# A minibinder against a ParB/Sulfiredoxin domain-containing protein

The surface covered by the binder is a stretch of target strands, rich in valine, leucine and proline, together with the end of a nearby helix and the loop that follows it. The target is a ParB/Sulfiredoxin domain-containing protein from Alienimonas, possibly just one domain of it. The binder has 82 residues and meets this surface with three strands.

Target sequence: MDEPRYYIENGVHRAVAAREAGAPTLPAVLYRDGRPPQLVVVRIAALHVPATKDALSRTSSRYRRVEAALPQILAGTMNAPIEVQPLGVRGQSASIPLASVRLEL

Starting binder: PKVRAVQVLLDGNRLYVMLFFKSGREAVTQVNSPEPLTPEKALTKEMKKKLRKAIKKVAKNNGVKLSDKEVDEIIKEVRKNL

This is the structural model for those sequences.
Amino acid sequence: MDEPRYYIENGVHRAVAAREAGAPTLPAVLYRDGRPPQLVVVRIAALHVPATKDALSRTSSRYRRVEAALPQILAGTMNAPIEVQPLGVRGQSASIPLASVRLEL
Amino acid sequence: PKVRAVQVLLDGNRLYVMLFFKSGREAVTQVNSPEPLTPEKALTKEMKKKLRKAIKKVAKNNGVKLSDKEVDEIIKEVRKNL
């Protein structure tokens, strides 16, 4: 079975917070060359991030703000959706699964 | 028009609407139903009321003020895209 996988261009902190809350999915806008942006619901398990973002600080102000807003982020009512591309588009940085991102003290 | 296109997605109890603004930016909002939605039941009177508020709010957050007439046209487009 070949399931779609995605590269997060914007929204890594939101995606990590959603993972930690046990959310199975997250709304996103999918960008592909030569196509209009597309509203999609993506599985958390399908998300990948730049390999340079392999750890986030749980105590950082950015993560804390995202965590505090998580109900609104999951509901999609107050925030822009995360921005994703299909995984493997040329010009992407090396990536790792979202599941591999460490959330550190 | 200030909103040039919409996209619509039903997922369980949620109606997602993406607005494409004249500027070229886009924004997404959603409204929730107490029951799972089908295309035939997505725009009840109650859901339209919620959606009107959500559309005005997400547009305002993006610097776009929509009149009631403009929102009515957007909801017409949402129905077409269900």

Every structure and every effect on binding described here is computed, and none is measured. Each design makes one mutation in the current lead, initially the starting binder, and is compared with that lead.

## Strands 1 and 2 along the target's 37–41 segment

The first design is Q7->Y, on binder strand 1, where the glutamine hydrogen-bonds to the backbone of target P37 and L39. Predicted affinity is much lower. No reliable binding pose emerges, probably because a rigid aromatic ring cannot reproduce the amide's bonds to the backbone.

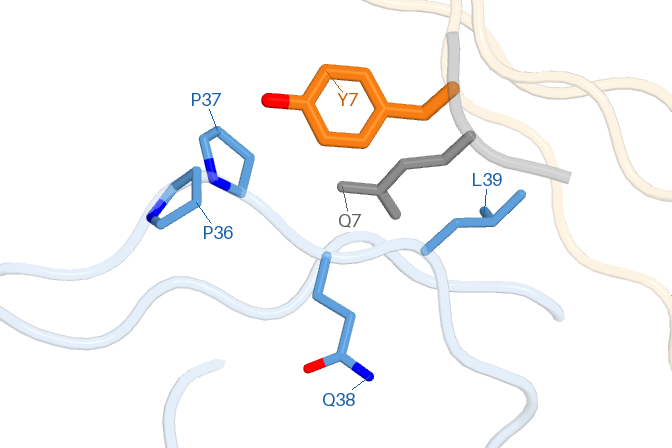
Q7->Y beside target P36, P37, Q38 and L39, with the old side chain gray, the new one orange and target residues blue. Each close-up shows one of several predicted models, with close polar atoms joined by dashes; the text follows the consensus of the predictions, so the two can differ.

Q7->I replaces the same hydrogen-bonding glutamine with a compact, branched hydrocarbon. The modelled interface deteriorates, and the binder's placement is again uncertain. Isoleucine has no polar side-chain atoms, so the target's backbone groups presumably lose their partner.

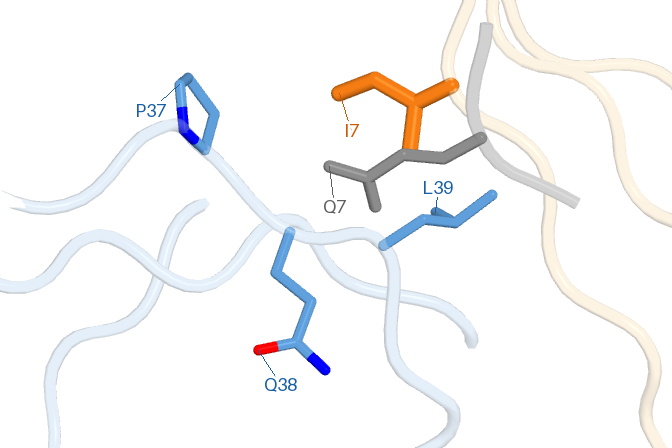
Q7->I with target P37, Q38 and L39.

On binder strand 2, F20 rests against target P37, and F20->Y adds a hydroxyl to its ring. The mutation is predicted to be deleterious. With no dependable pose to inspect, one can only suggest that the hydroxyl lacks room or a hydrogen-bonding partner.

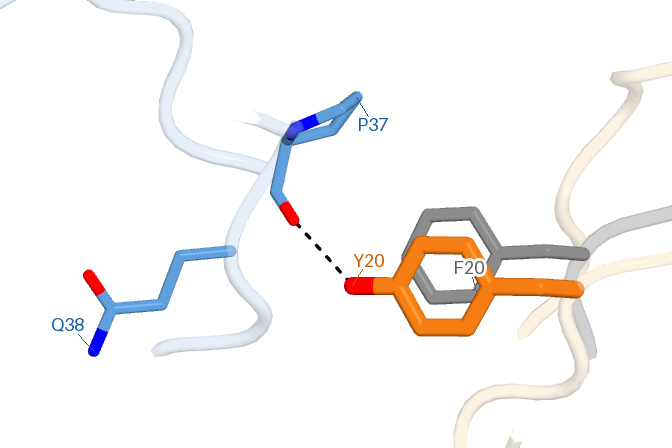
F20->Y with target P37 and Q38.

L9->Y alters a strand 1 leucine that lies across target L39, V40 and V41. The modelled interface deteriorates sharply and no clear pose is found. A long, flat tyrosine may fit this aliphatic patch poorly. The starting binder remains the current lead.

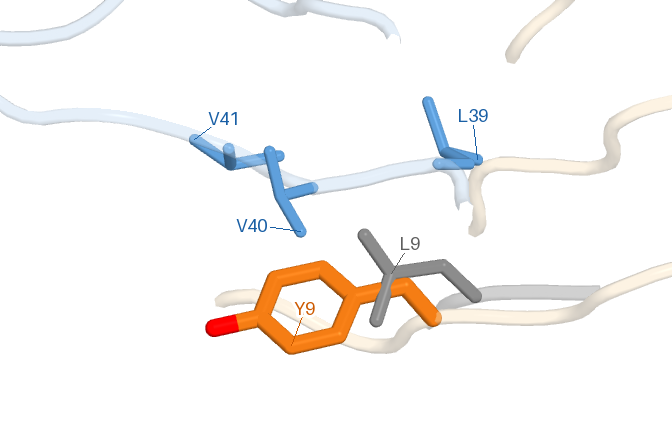
L9->Y with target L39, V40 and V41.

## Strand 3 between the target's strands and loop

Binder V28 touches target L39 and P81, and V28->I lengthens it by one carbon. Predicted affinity is higher, and this design becomes the current lead. The pose shifts, and the isoleucine keeps both contacts while reaching target P27, A28 and V29, although binder L9 loses target V41. The added carbon likely fills hydrophobic space, while the branched shape still suits a strand.

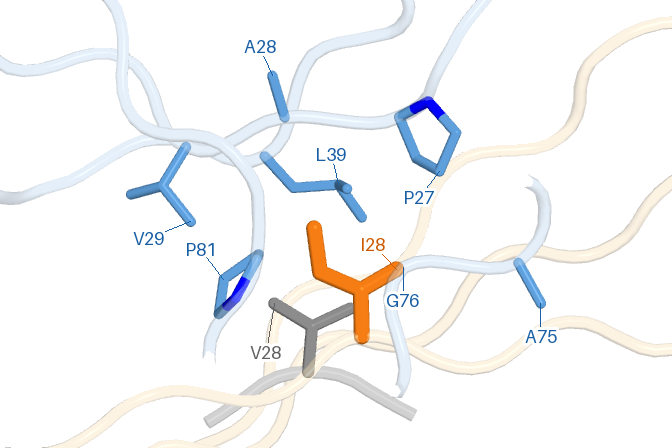
V28->I with target P27, A28, V29, L39 and P81.

Next door, binder T29 only grazes target T77. With T29->L the modelled interface improves, so the current lead now carries both I28 and L29. The leucine makes just a glancing contact with target G76, which does not explain the gain. An indirect effect on how strand 3 sits is possible.

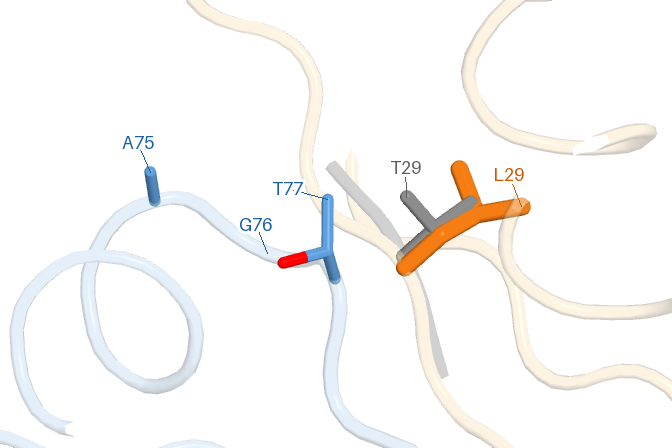
T29->L with target A75, G76 and T77.

## Side chains around target P27, P37 and L39

In the current lead, Y16 on binder strand 2 spans target P27, L39 and V41. Y16->W is predicted to be strongly deleterious. Tryptophan retains P27 and V41 but loses L39, and binder L9 regains target V41. The broader ring system probably cannot settle among all three residues as tyrosine does.

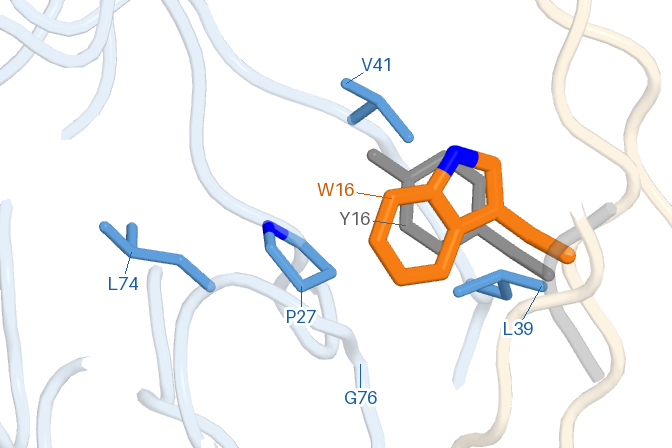
Y16->W with target P27, L39 and V41.

E26->F swaps a strand 3 glutamate, hydrogen-bonded to target Y31, for an aromatic ring. Predicted affinity is lower. The phenylalanine lies against target V29, Y31 and P37, but the pose shifts. Binder D11 gains target V41 and binder N32 bonds to the backbone of target A75, while binder I28 loses target P27 and A28 and binder M18 loses target Q38. The ring seems to make its contacts at the expense of its neighbours' fit.

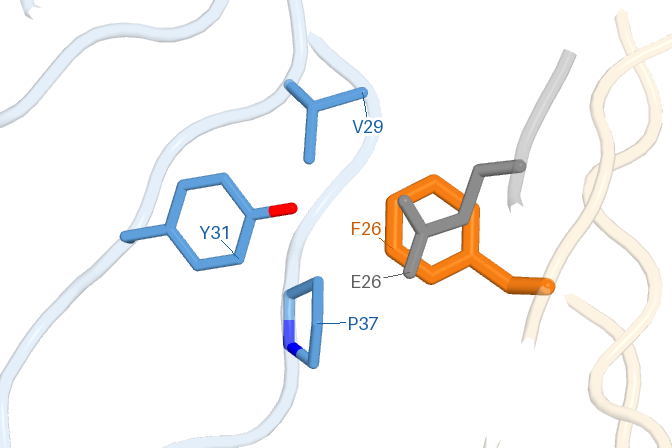
E26->F with target V29, Y31 and P37.

F20->Y returns, now in the lead carrying I28 and L29, where the phenylalanine still touches target P37. The modelled interface deteriorates markedly, with no trustworthy pose. The strand 3 mutations apparently do nothing to accommodate the hydroxyl.

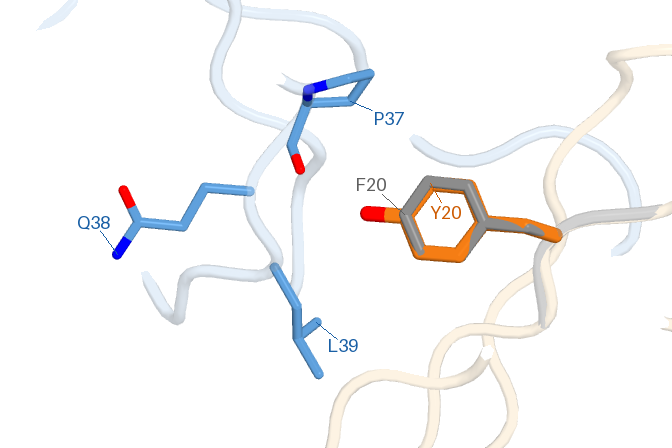
F20->Y, laid onto the earlier design's pose, with target P37, Q38 and L39.

Binder M18, on strand 2, reaches target V29, Q38 and L39. M18->V shortens it, and predicted affinity is far lower. The binder can no longer be placed with certainty. Valine is hydrophobic too, but it likely lacks the length and flexibility to bridge two target strands.

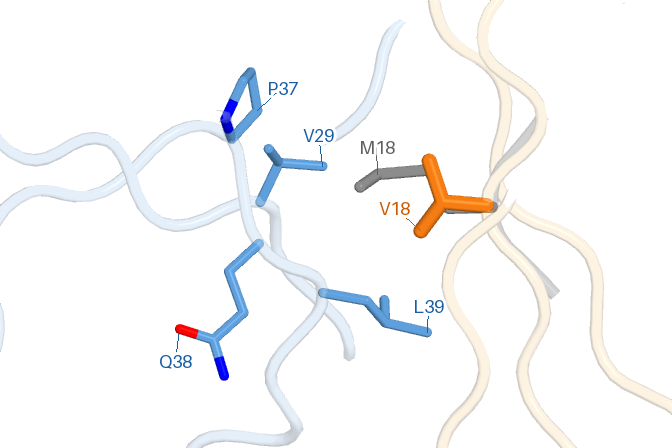
M18->V with target V29, P37, Q38 and L39.

L9->Y is also repeated in the current lead, where the leucine touches only target L39. It is predicted to be highly deleterious, again without a clear pose. Even with fewer contacts to lose, the position appears unable to house a tyrosine.

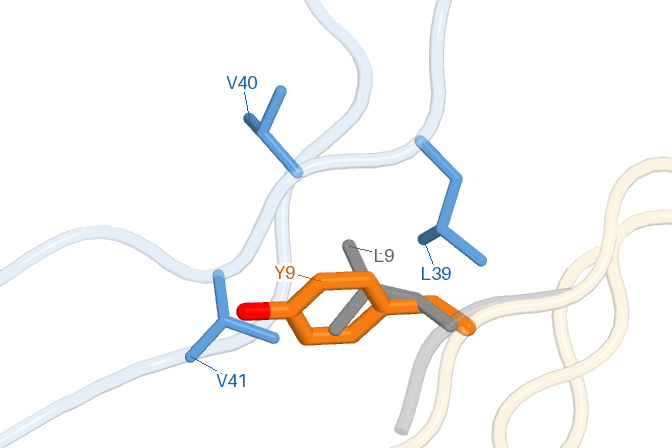
L9->Y with target L39, V40 and V41.

F20->W enlarges the binder ring that rests on target P37. The modelled interface deteriorates substantially. Tryptophan still touches P37 and binder R14 gains a hydrogen bond to target T25, but binder M18 loses target Q38. Together with the tyrosine results, this suggests little tolerance for a ring larger or more polar than phenylalanine's.

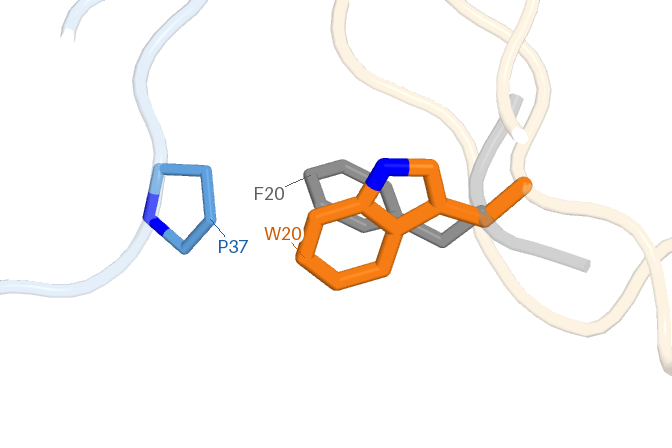
F20->W with target P37.

Binder Q7 now packs against target L39 as well as bonding to the backbone of P37 and L39. Q7->M offers a nonpolar side chain of similar length, and predicted affinity is much lower. Methionine touches target V29 and Q38 but makes neither hydrogen bond. Among other rearrangements, binder Y16, M18 and F20 lose target L39, Q38 and P37 respectively, and binder E26 comes near the like-charged target E83. The glutamine's bonds may be what holds the strands in register.

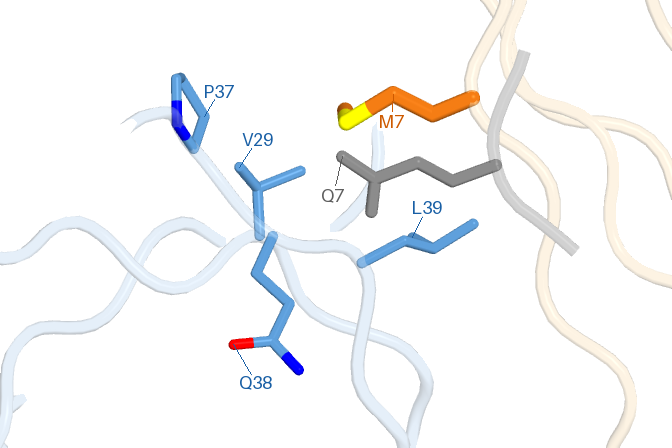
Q7->M with target V29, P37, Q38 and L39.

Y16->S removes the binder ring that covers target P27, L39 and V41. The mutation is predicted to be severely deleterious, and no convincing pose results. Serine keeps a hydroxyl but probably leaves this hydrophobic patch bare. With tryptophan also disfavored, the site seems to need a ring of about tyrosine's size.

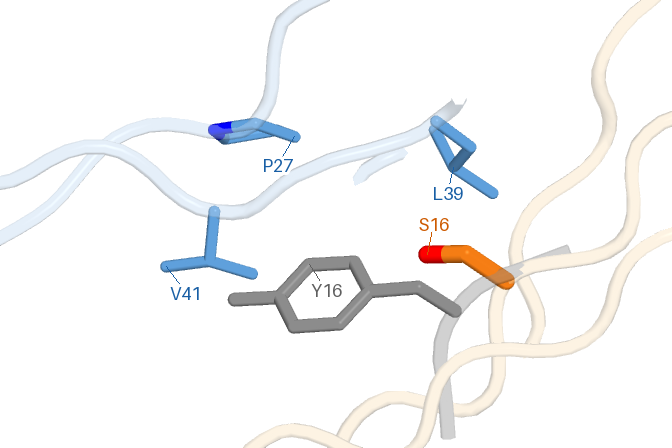
Y16->S with target P27, L39 and V41.

## Strand 3 from the target's helix end to Y31

Binder Q30 hydrogen-bonds to the backbone of target L74, touches A75 and G76, and pairs its own backbone with that of G76. With Q30->Y, the modelled interface deteriorates. Tyrosine keeps a bond to L74 and lies against L74, A75 and G76, but the backbone pairing disappears. Binder Y16 also loses target L39, and binder N61 loses target N79. The bulkier side chain may ease the strand away from the loop.

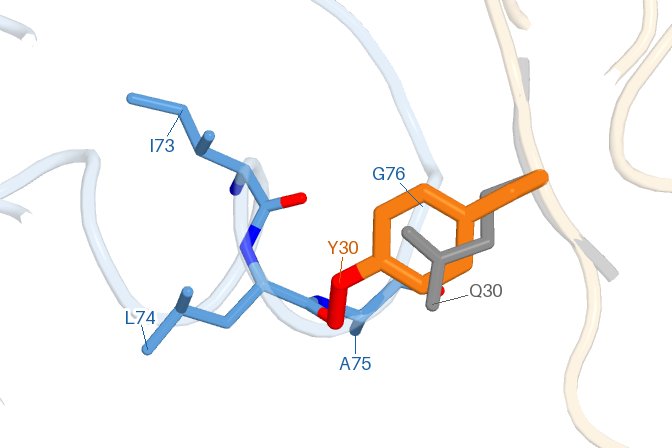
Q30->Y with target I73, L74, A75 and G76.

I28->P changes the binder residue nestled among target P27, A28, L39 and P81. Predicted affinity is far lower. Proline retains only P81, and despite some new contacts elsewhere, binder F20, E26 and N61 lose target P37, Y31 and N79 respectively. Proline has little reach and no backbone NH, so it likely both underfills the site and distorts the strand.

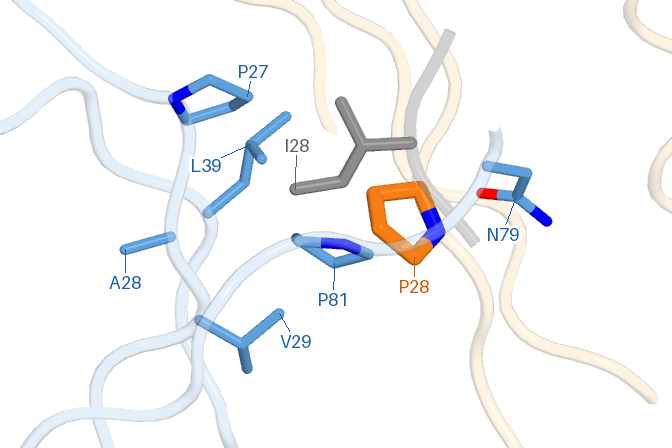
I28->P with target P27, A28, V29, L39 and P81.

E26->W puts a double ring in place of the binder glutamate that bonds to target Y31. This is predicted to be strongly deleterious. Tryptophan touches target V29 and P81, and binder L9 regains target V41. As with phenylalanine, however, binder I28 loses target P27 and A28 and binder M18 loses target Q38, which points to crowding by large rings here.

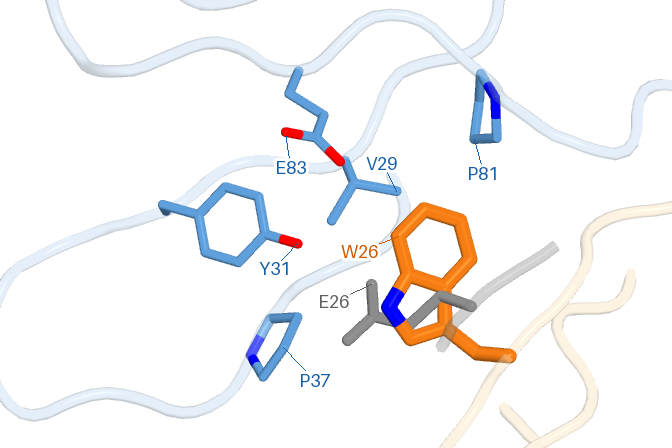
E26->W with target V29, Y31, P37 and P81.

E26->L exchanges that glutamate and its bond to target Y31 for a medium-sized aliphatic side chain. The modelled interface improves, and the design becomes the current lead. Leucine packs against target V29 and P37, binder L9 regains target V41, and the I28 and M18 contacts lost with the aromatics survive. Leucine seems small enough to cover this nonpolar spot without displacing its neighbours, which outweighs the lost hydrogen bond.

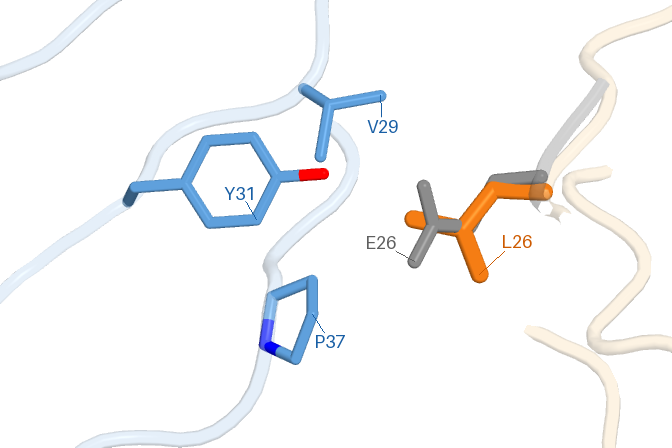
E26->L with target V29, Y31 and P37.

## Strand 1 at the target backbone

Q7->N shortens by one carbon the binder amide that bonds to the backbone of target P37 and L39. Predicted affinity is much lower. Asparagine keeps its bond and packing with L39 but loses the bond to P37, and the pose shifts. Binder Y16, M18 and F20 pick up target P81, P37 and P36 respectively, while Y16 loses target V41 and M18 loses target V29 and Q38. An amide alone is apparently insufficient without glutamine's reach.

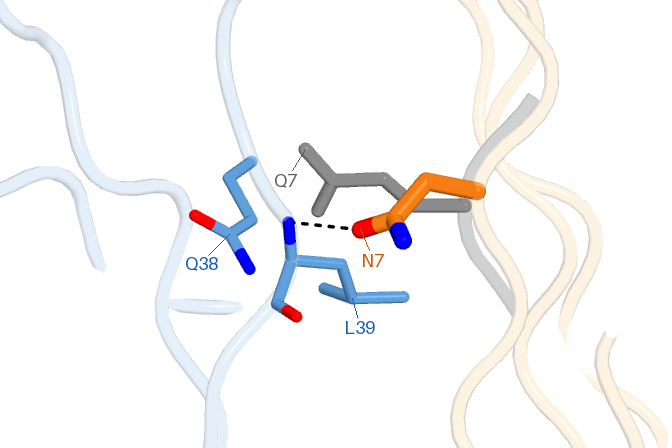
Q7->N, with the old binder laid onto the new pose, beside target Q38 and L39.

## The interface as a whole

The best design combines V28->I, T29->L and E26->L, all on binder strand 3. Its modelled interface is confidently placed and greatly improved over the start.

Final binder: PKVRAVQVLLDGNRLYVMLFFKSGRLAILQVNSPEPLTPEKALTKEMKKKLRKAIKKVAKNNGVKLSDKEVDEIIKEVRKNL

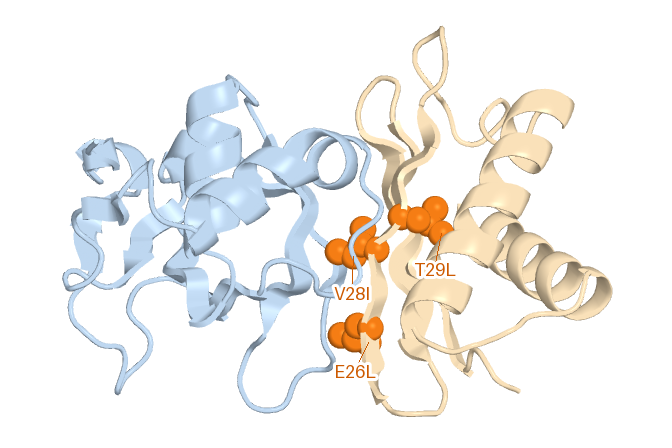
The final complex, with the target pale blue, the binder pale orange and the side chains that differ from the start shown as orange spheres.

The predictions favor a closely fitted hydrophobic face with one polar anchor, binder Q7, whose amide reaches the backbone of both target P37 and L39. Around it, they favor binder L9 on target L39, V40 and V41, Y16 over target P27, L39 and V41, the long, flexible M18 across target V29, Q38 and L39, and F20 on target P37.

On binder strand 3, they favor medium-sized aliphatic side chains: leucine at 26 against target V29 and P37, isoleucine at 28 among target P27, A28, L39 and P81, and, for less clear reasons, leucine at 29. The backbones of binder I28 and L29 bond to target M78 and G76 respectively, and glutamine is preferred to tyrosine at binder position 30, beside target A75.

In the binder, the predictions argue against replacing Q7, shrinking Y16 or M18, placing proline at 28, or introducing bulkier aromatics at 9, 16, 20, 26 or 30. A new contact appears to help on this surface only when the neighbouring residues can keep their fit.